# Fitting a minibinder to an acidic helix and its neighboring loops

The binder covered a surface of a metal-sulfur cluster assembly factor from Niveibacterium, where a helix rich in acidic side chains lay beside loops bearing proline and leucine.

Target sequence: MTSPTPPDSAAILDALSEVADPELGVGIVPLGLIYEARAEGATLHITLTLTSPTCPLGDVLIADVEDALTAHFPDYMSEVTLTFDPPWTPERMSPAARAAMS

Starting minibinder, 90 residues: SRSLRRYAFLFIKLMKSSLRRLKRRDPENAEKIERLLRRLDELEEEEEVSEEMIDRIISVYYEMERLFPDTKEMESVNRFYAYFLEEVRR

Modelled complex:
Amino acid sequence: MTSPTPPDSAAILDALSEVADPELGVGIVPLGLIYEARAEGATLHITLTLTSPTCPLGDVLIADVEDALTAHFPDYMSEVTLTFDPPWTPERMSPAARAAMS
Amino acid sequence: SRSLRRYAFLFIKLMKSSLRRLKRRDPENAEKIERLLRRLDELEEEEEVSEEMIDRIISVYYEMERLFPDTKEMESVNRFYAYFLEEVRR
């Protein structure tokens, strides 16, 4: 049985607001690590990047994102994709995240 | 080392997350998964990384690998295991 009302992108991003980069300890939303977040049918599609292309922390981040989505949207499956195209740059950070890192 | 402790904690976290996902899809192994989760909970409470703790972490990994081969969850766990071993050997 599918959820009667799929979450919009804002609801998905709100659910992910508590997820932090395991290396930096800073939230992935203010870091600008989420390139896309949308619902399609019964599946949530999230496209992520990393501040650097280190492989072992990517698996931890993906697991954290999937856990957050399951907690907030238990009736949905998730598809989390890691990409480095375009590469992340510090210009994607919110002003608050940049201030917290300096 | 602080790096080893950090990797041990992250590996435990990844294994627990993977086990919860597997449990949702594999009710026949739920009891075995719960026992593995309890072992990982105990390991998370350790304040210092000892050789015994490392051996127990690796034991959980090998049991997961035997029970859940060829799963997406184990692909992630297998990749991290390689990095964890590198940290152990430093």

Every structure and outcome here reflects a computed view of the interface, not a laboratory measurement.

The target helix presented Asp59, Asp64, Glu66 and Asp67 around the nonpolar Val60 and Ala63, while the loops supplied Pro22, Glu23, Leu24, Pro56 and Leu57. The binder met this surface with helices 1 and 4. A script chose the replacements, building each candidate on the best design so far.

## Along the target helix

The first candidate combined S17H, F80L and Y83H, and the predicted consequence was stronger binding. Binder Ser17 had hydrogen-bonded to target Asp67. His17 kept that bond, added one to Glu66 and rested against Ala63 and Glu66, as its larger, polar ring allowed. On binder helix 4, Leu80 only grazed target Val60, where Phe80 had packed, and His83 retained the contact with target Pro56. No replacement could be credited alone, and all three were carried forward.

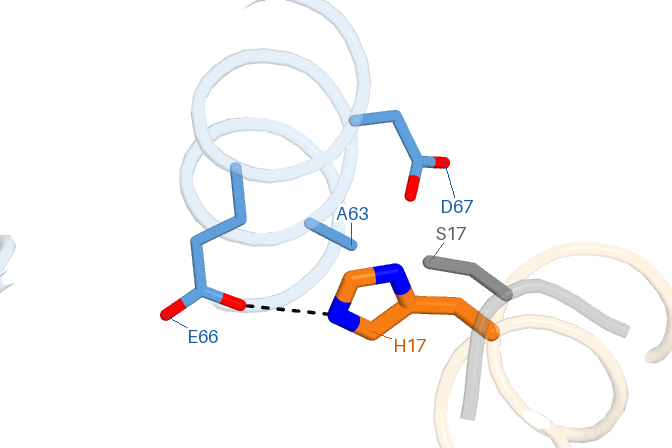
S17H beside target Ala63, Glu66 and Asp67, with the old side chain gray, the new one orange and target residues blue. Dashes in these pictures mark polar contacts in a single prediction; the text goes by what most predictions agree on, which may be fewer bonds.

R20T with R21D was a predicted loss for binding. Binder Arg20 and Arg21 had formed salt bridges with target Asp67 and Glu66, respectively. Thr20 made no lasting contact, and Asp21 placed a negative charge near Glu66, probably turning attraction into repulsion. The candidate was discarded.

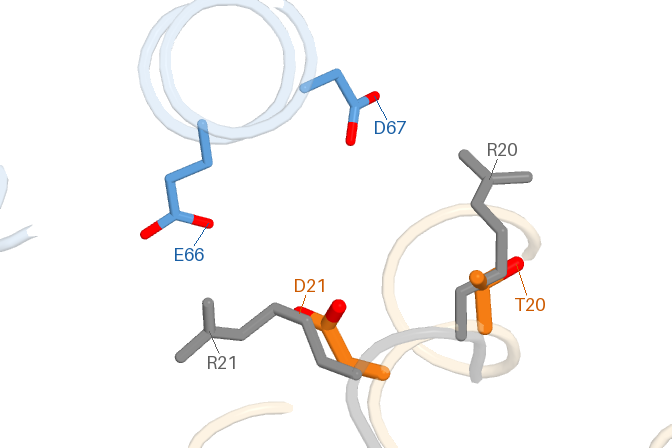
R21D and R20T beside target Glu66 and Asp67.

For the L14H and R21N variant, modelled binding strength shrank sharply. Binder His14 lay against target Asp59 as leucine had, but Asn21 lost the bridge to target Glu66. Binder Leu80 gained packing against target Val60. Either the lost charge or a polar ring in place of leucine could have been costly, and neither replacement was kept.

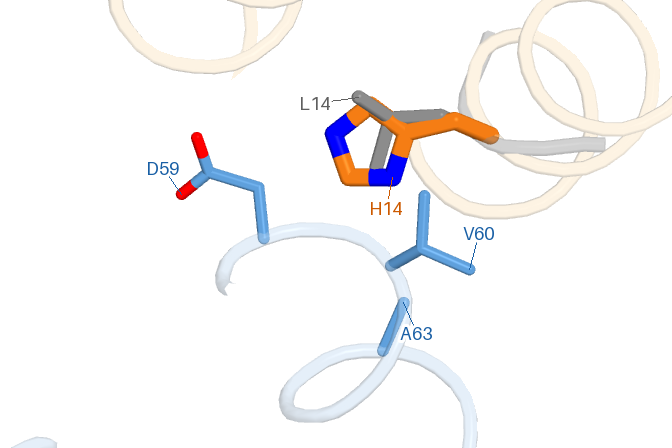
L14H beside target Asp59, Val60 and Ala63.

## Around target Asp59 and the loops

The computed consequence of K13L, L14E and S76R was greatly weakened binding. Binder Lys13 had paired with target Asp64, while Leu14 and Ser76 had touched target Asp59, the serine through a hydrogen bond. The candidate could not be placed reliably, leaving its contacts unknown, and was dropped. Adding glutamate beside an aspartate was one plausible liability.

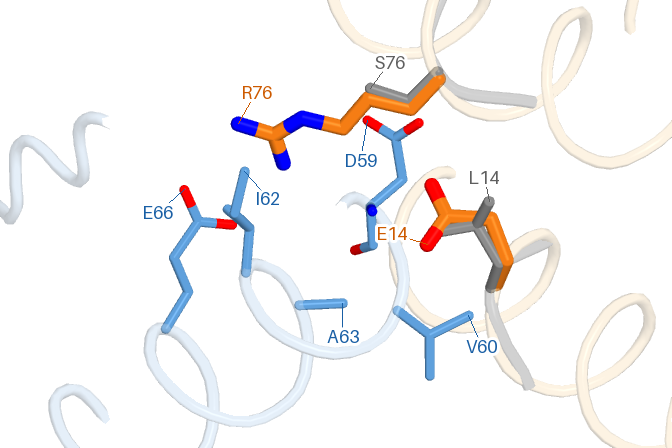
S76R and L14E, overlaid on the earlier design's pose, near target Asp59, Val60, Ala63 and Glu66.

R6Y with R79I was a large loss for predicted binding. Binder Arg6 had hydrogen-bonded to the backbone of target Pro22 and Glu23, and binder Arg79 had formed a salt bridge with target Asp59. No dependable arrangement emerged for this rejected candidate. Isoleucine cannot pair with a carboxylate, though its share of the loss remained unknown.

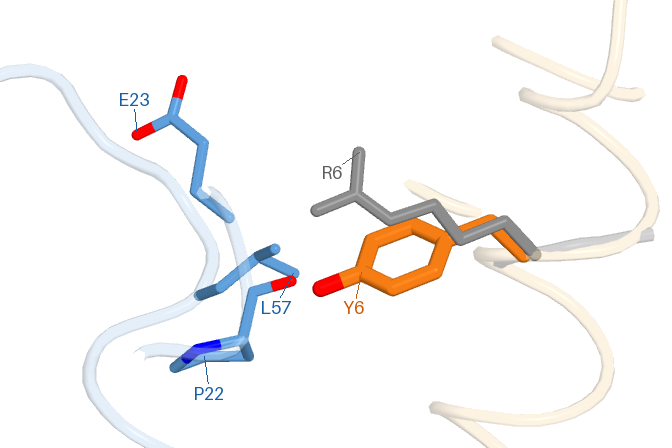
R6Y, overlaid on the earlier design's pose, near target Pro22, Glu23 and Leu57.

With L10Q, L14V and S76K, the expected strength of binding fell steeply. Binder Leu10 had nestled against target Leu57 and Val60, and binder Leu14 and Ser76 had met target Asp59. The new complex was too uncertain to reveal what replaced those contacts, and the candidate was set aside.

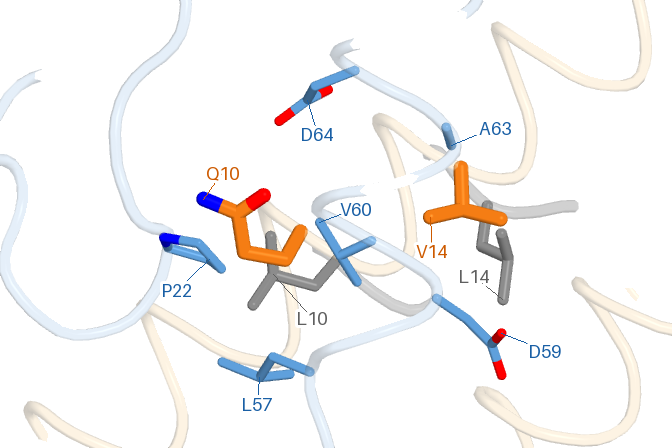
L10Q and L14V beside target Pro22, Leu57, Asp59 and Val60.

## Target Asp64 and the nonpolar patch

K13R and Y61H together resulted in stronger predicted binding. Binder Arg13 preserved lysine's salt bridge with target Asp64, and binder His17 gained packing against target Asp67. Position 61, on binder helix 3, had no persistent target contact before or after. Arginine's broad charged group may have suited the aspartate better, but its effect was not isolated. Both replacements were kept.

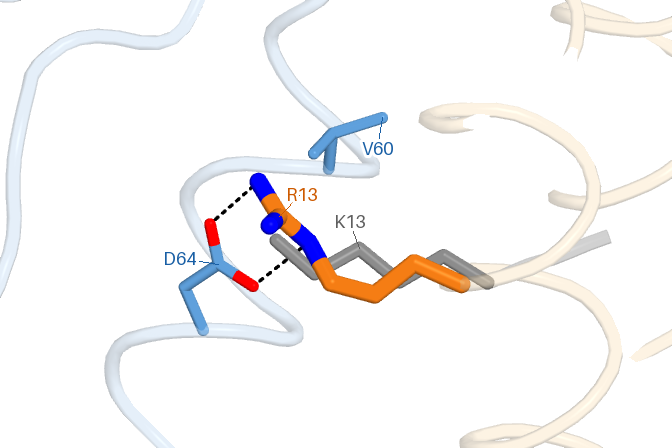
K13R beside target Val60 and Asp64.

R13K with L80H was a heavy loss for modelled binding. The binder adopted a different pose, with Lys13 against target Glu23 instead of paired with Asp64. Binder His80 packed against target Leu57 and hydrogen-bonded to Asp59, where leucine had only skimmed the nearby nonpolar patch. The polar ring may have encouraged the shift. Neither replacement survived.

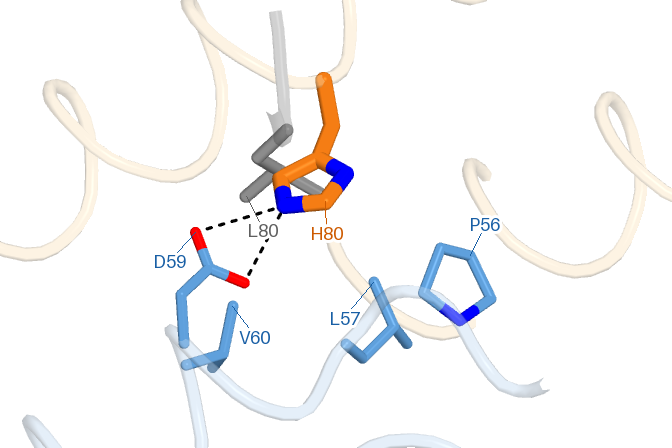
L80H beside target Pro56, Leu57, Asp59 and Val60.

For the L10G variant, the predicted strength of binding grew. Binder Leu10 had pressed against target Pro22, Leu57 and Val60, whereas glycine scarcely reached Val60. Binder Arg13 gained packing against target Asp64, although binder Arg21 lost its bridge to target Glu66. Glycine usually destabilizes helices, but removing bulk here may have let the surfaces settle together. Gly10 joined the best design so far.

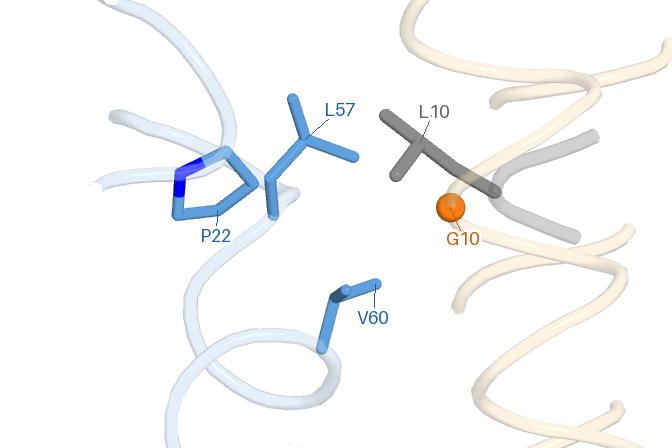
L10G beside target Pro22, Leu57 and Val60.

The modelled consequence of R6I and R90Q was strengthened binding. Binder Ile6 leaned on target Glu23, as Arg6 did by this stage, and binder Arg2 gained a hydrogen bond to the Glu23 backbone. Neither residue at binder position 90 held a target contact. The new bond may have helped, though the replacements' contributions could not be separated. Both were carried forward.

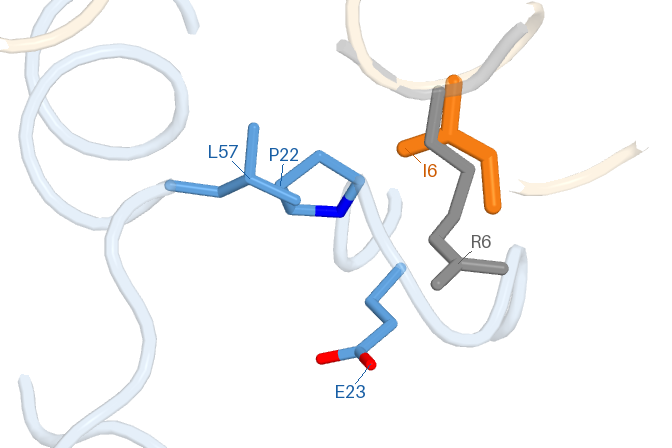
R6I beside target Pro22, Glu23 and Leu57.

## The acidic face and its surroundings

R21I was roughly binding-neutral in the prediction. Binder Arg21 now only brushed target Glu66, and isoleucine made no regular contact. With the salt bridge already gone, there was apparently little to lose. Arg21 stayed.

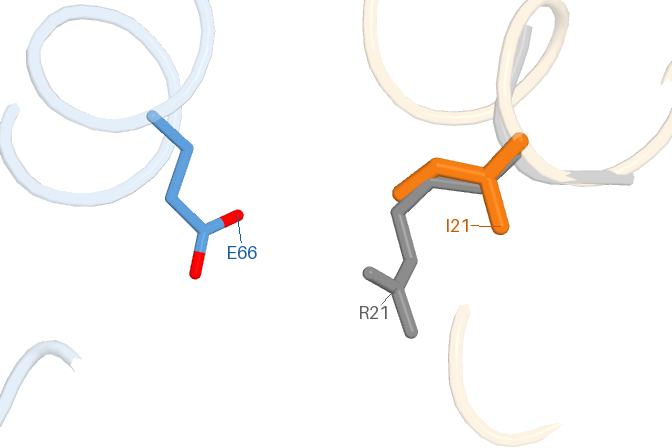
R21I beside target Glu66.

For the Y7L, R13L and S76N variant, computed binding strength dropped markedly. Binder Leu7 hardly reached target Pro56 and Leu57, where the tyrosine ring had packed. Binder Leu13 touched target Val60 instead of bridging to Asp64, and binder Asn76 lost serine's hydrogen bond to target Asp59. Any of these losses could have mattered, and the candidate was discarded.

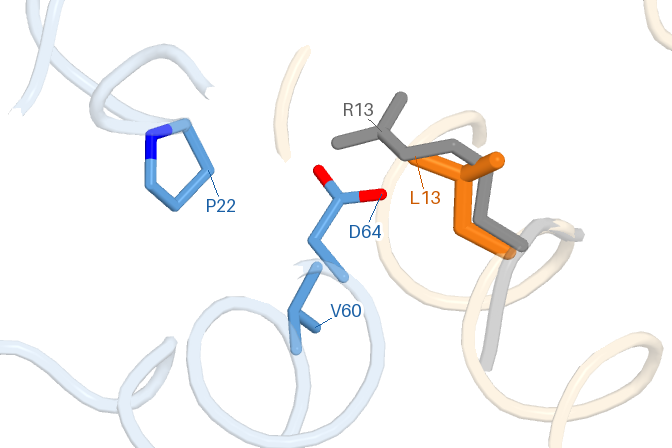
R13L beside target Pro22, Val60 and Asp64.

S76E with L80Y led to much weaker predicted binding. Binder Glu76 gave up the hydrogen bond to target Asp59 and brought negative charge toward an acidic surface, a likely penalty. Binder Tyr80 packed more fully against target Leu57 and Val60 than leucine had, but whether that bulk helped or hurt was unclear. Neither was retained.

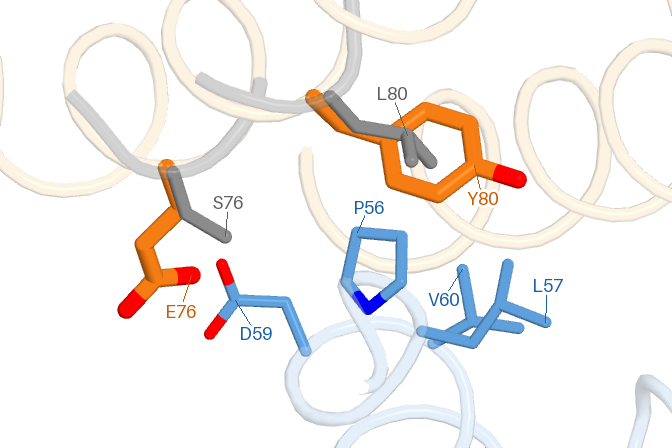
L80Y and S76E beside target Pro56, Leu57, Asp59 and Val60.

The combination of R13A, R21K and S76R was a major loss for expected binding. Binder Ala13 lost hold of target Asp64, while Lys21, like arginine, only grazed target Glu66. Binder Arg76 exchanged serine's hydrogen bond for salt bridges with target Asp59 and Glu66. New charge pairs were therefore no guarantee of improvement, and the candidate was dropped.

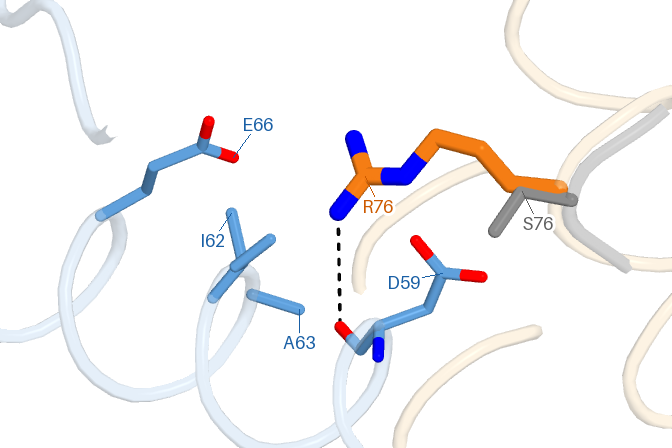
S76R beside target Asp59, Ile62, Ala63 and Glu66.

With E45A and E46L, modelled binding strength persisted at about the same level. These binder positions, in helix 2 and the following loop, made no sustained target contact in either form, which probably explained the result. The glutamates stayed.

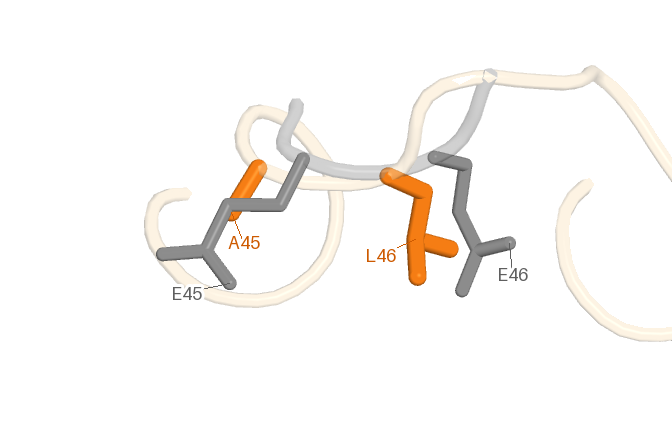
E45A and E46L, with no target residue near enough to be drawn.

The predicted consequence of R13L alone was weakened binding. Binder Leu13 rested against target Ala63 and Asp64 but could not reproduce arginine's salt bridge to Asp64. This isolated replacement suggested that packing was an inadequate substitute for the charge pair, and Arg13 remained.

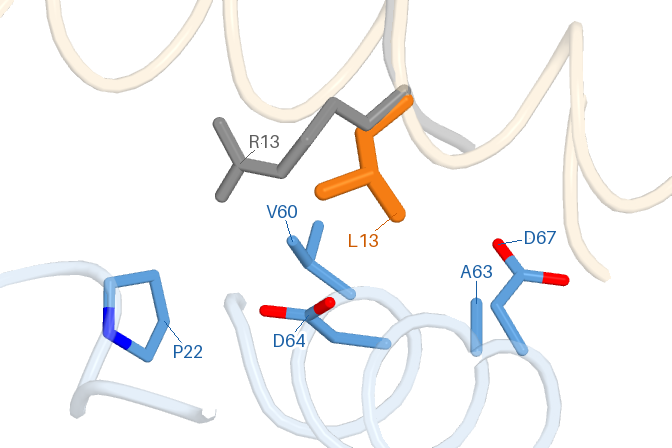
R13L beside target Val60, Ala63, Asp64 and Asp67.

G10E was a large loss for computed binding. Where glycine had made only glancing contact, binder Glu10 pressed against target Pro22, Leu57 and Val60 and put its charge near Asp64. Binder Arg21 regained its bridge to target Glu66, and binder Leu80 packed against target Leu57. However, binder Arg2 and Ile6 lost their contacts with target Glu23, and binder Arg13 lost its packing against target Asp64. Crowding and repulsion probably both contributed, and Gly10 stayed.

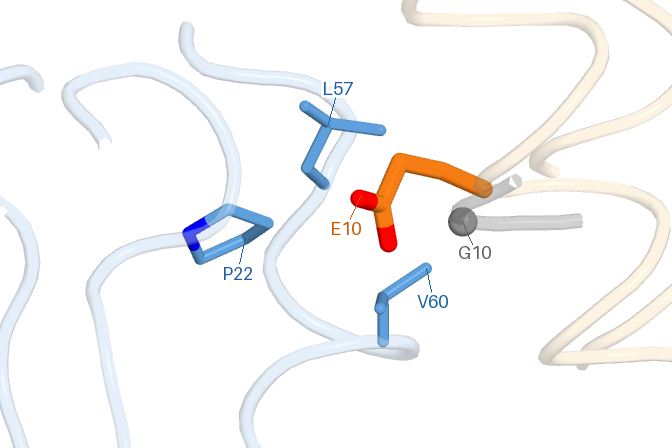
G10E beside target Pro22, Leu57 and Val60.

## The whole interface

The overall best design came from the tenth candidate and carried R6I, L10G, K13R, S17H, Y61H, F80L, Y83H and R90Q. Its predicted binding was far better than the starting design's, and its interface was modelled with confidence.

Final sequence: SRSLRIYAFGFIRLMKHSLRRLKRRDPENAEKIERLLRRLDELEEEEEVSEEMIDRIISVHYEMERLFPDTKEMESVNRLYAHFLEEVRQ

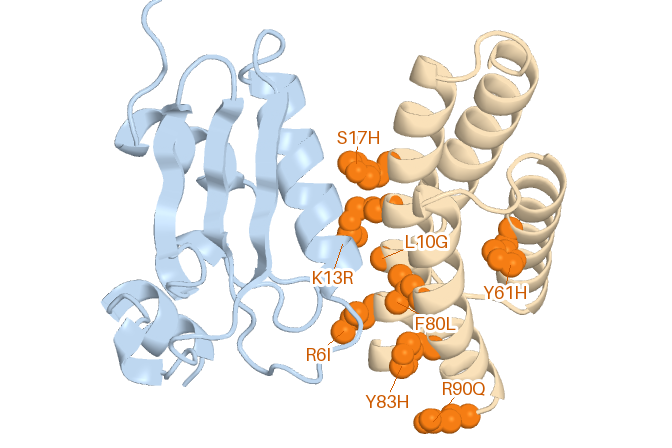
The final complex, with the target pale blue, the binder pale orange and side chains that differ from the start as orange spheres.

Against this target, the predictions favored positive charges and hydrogen-bond donors placed along the acidic helix. Binder Arg13 paired with target Asp64, Arg20 with Asp67, and Arg79 with Asp59, with Arg13 having the most direct support. Binder His17 hydrogen-bonded to target Glu66 and Asp67, while the small Ser76 bonded to target Asp59 and binder Leu14 packed against it. Every candidate that replaced Leu14 or Ser76 fared far worse, although each carried other changes too.

Toward the loops, the favored design used aromatic or nonpolar packing: binder Tyr7 on target Pro56 and Leu57, His83 on Pro56, and Ile6 on Glu23, whose backbone also accepted a hydrogen bond from binder Arg2. Binder position 10 did best with glycine, and the lightly touching Leu80 was retained over candidates with rings there. Binder positions 45 and 46 tolerated change, as did position 21 once its salt bridge had gone.

The predictions argued against adding acidic side chains facing the target's carboxylates, removing the positive charge at binder position 13, or filling the space at position 10 simply to make more contact.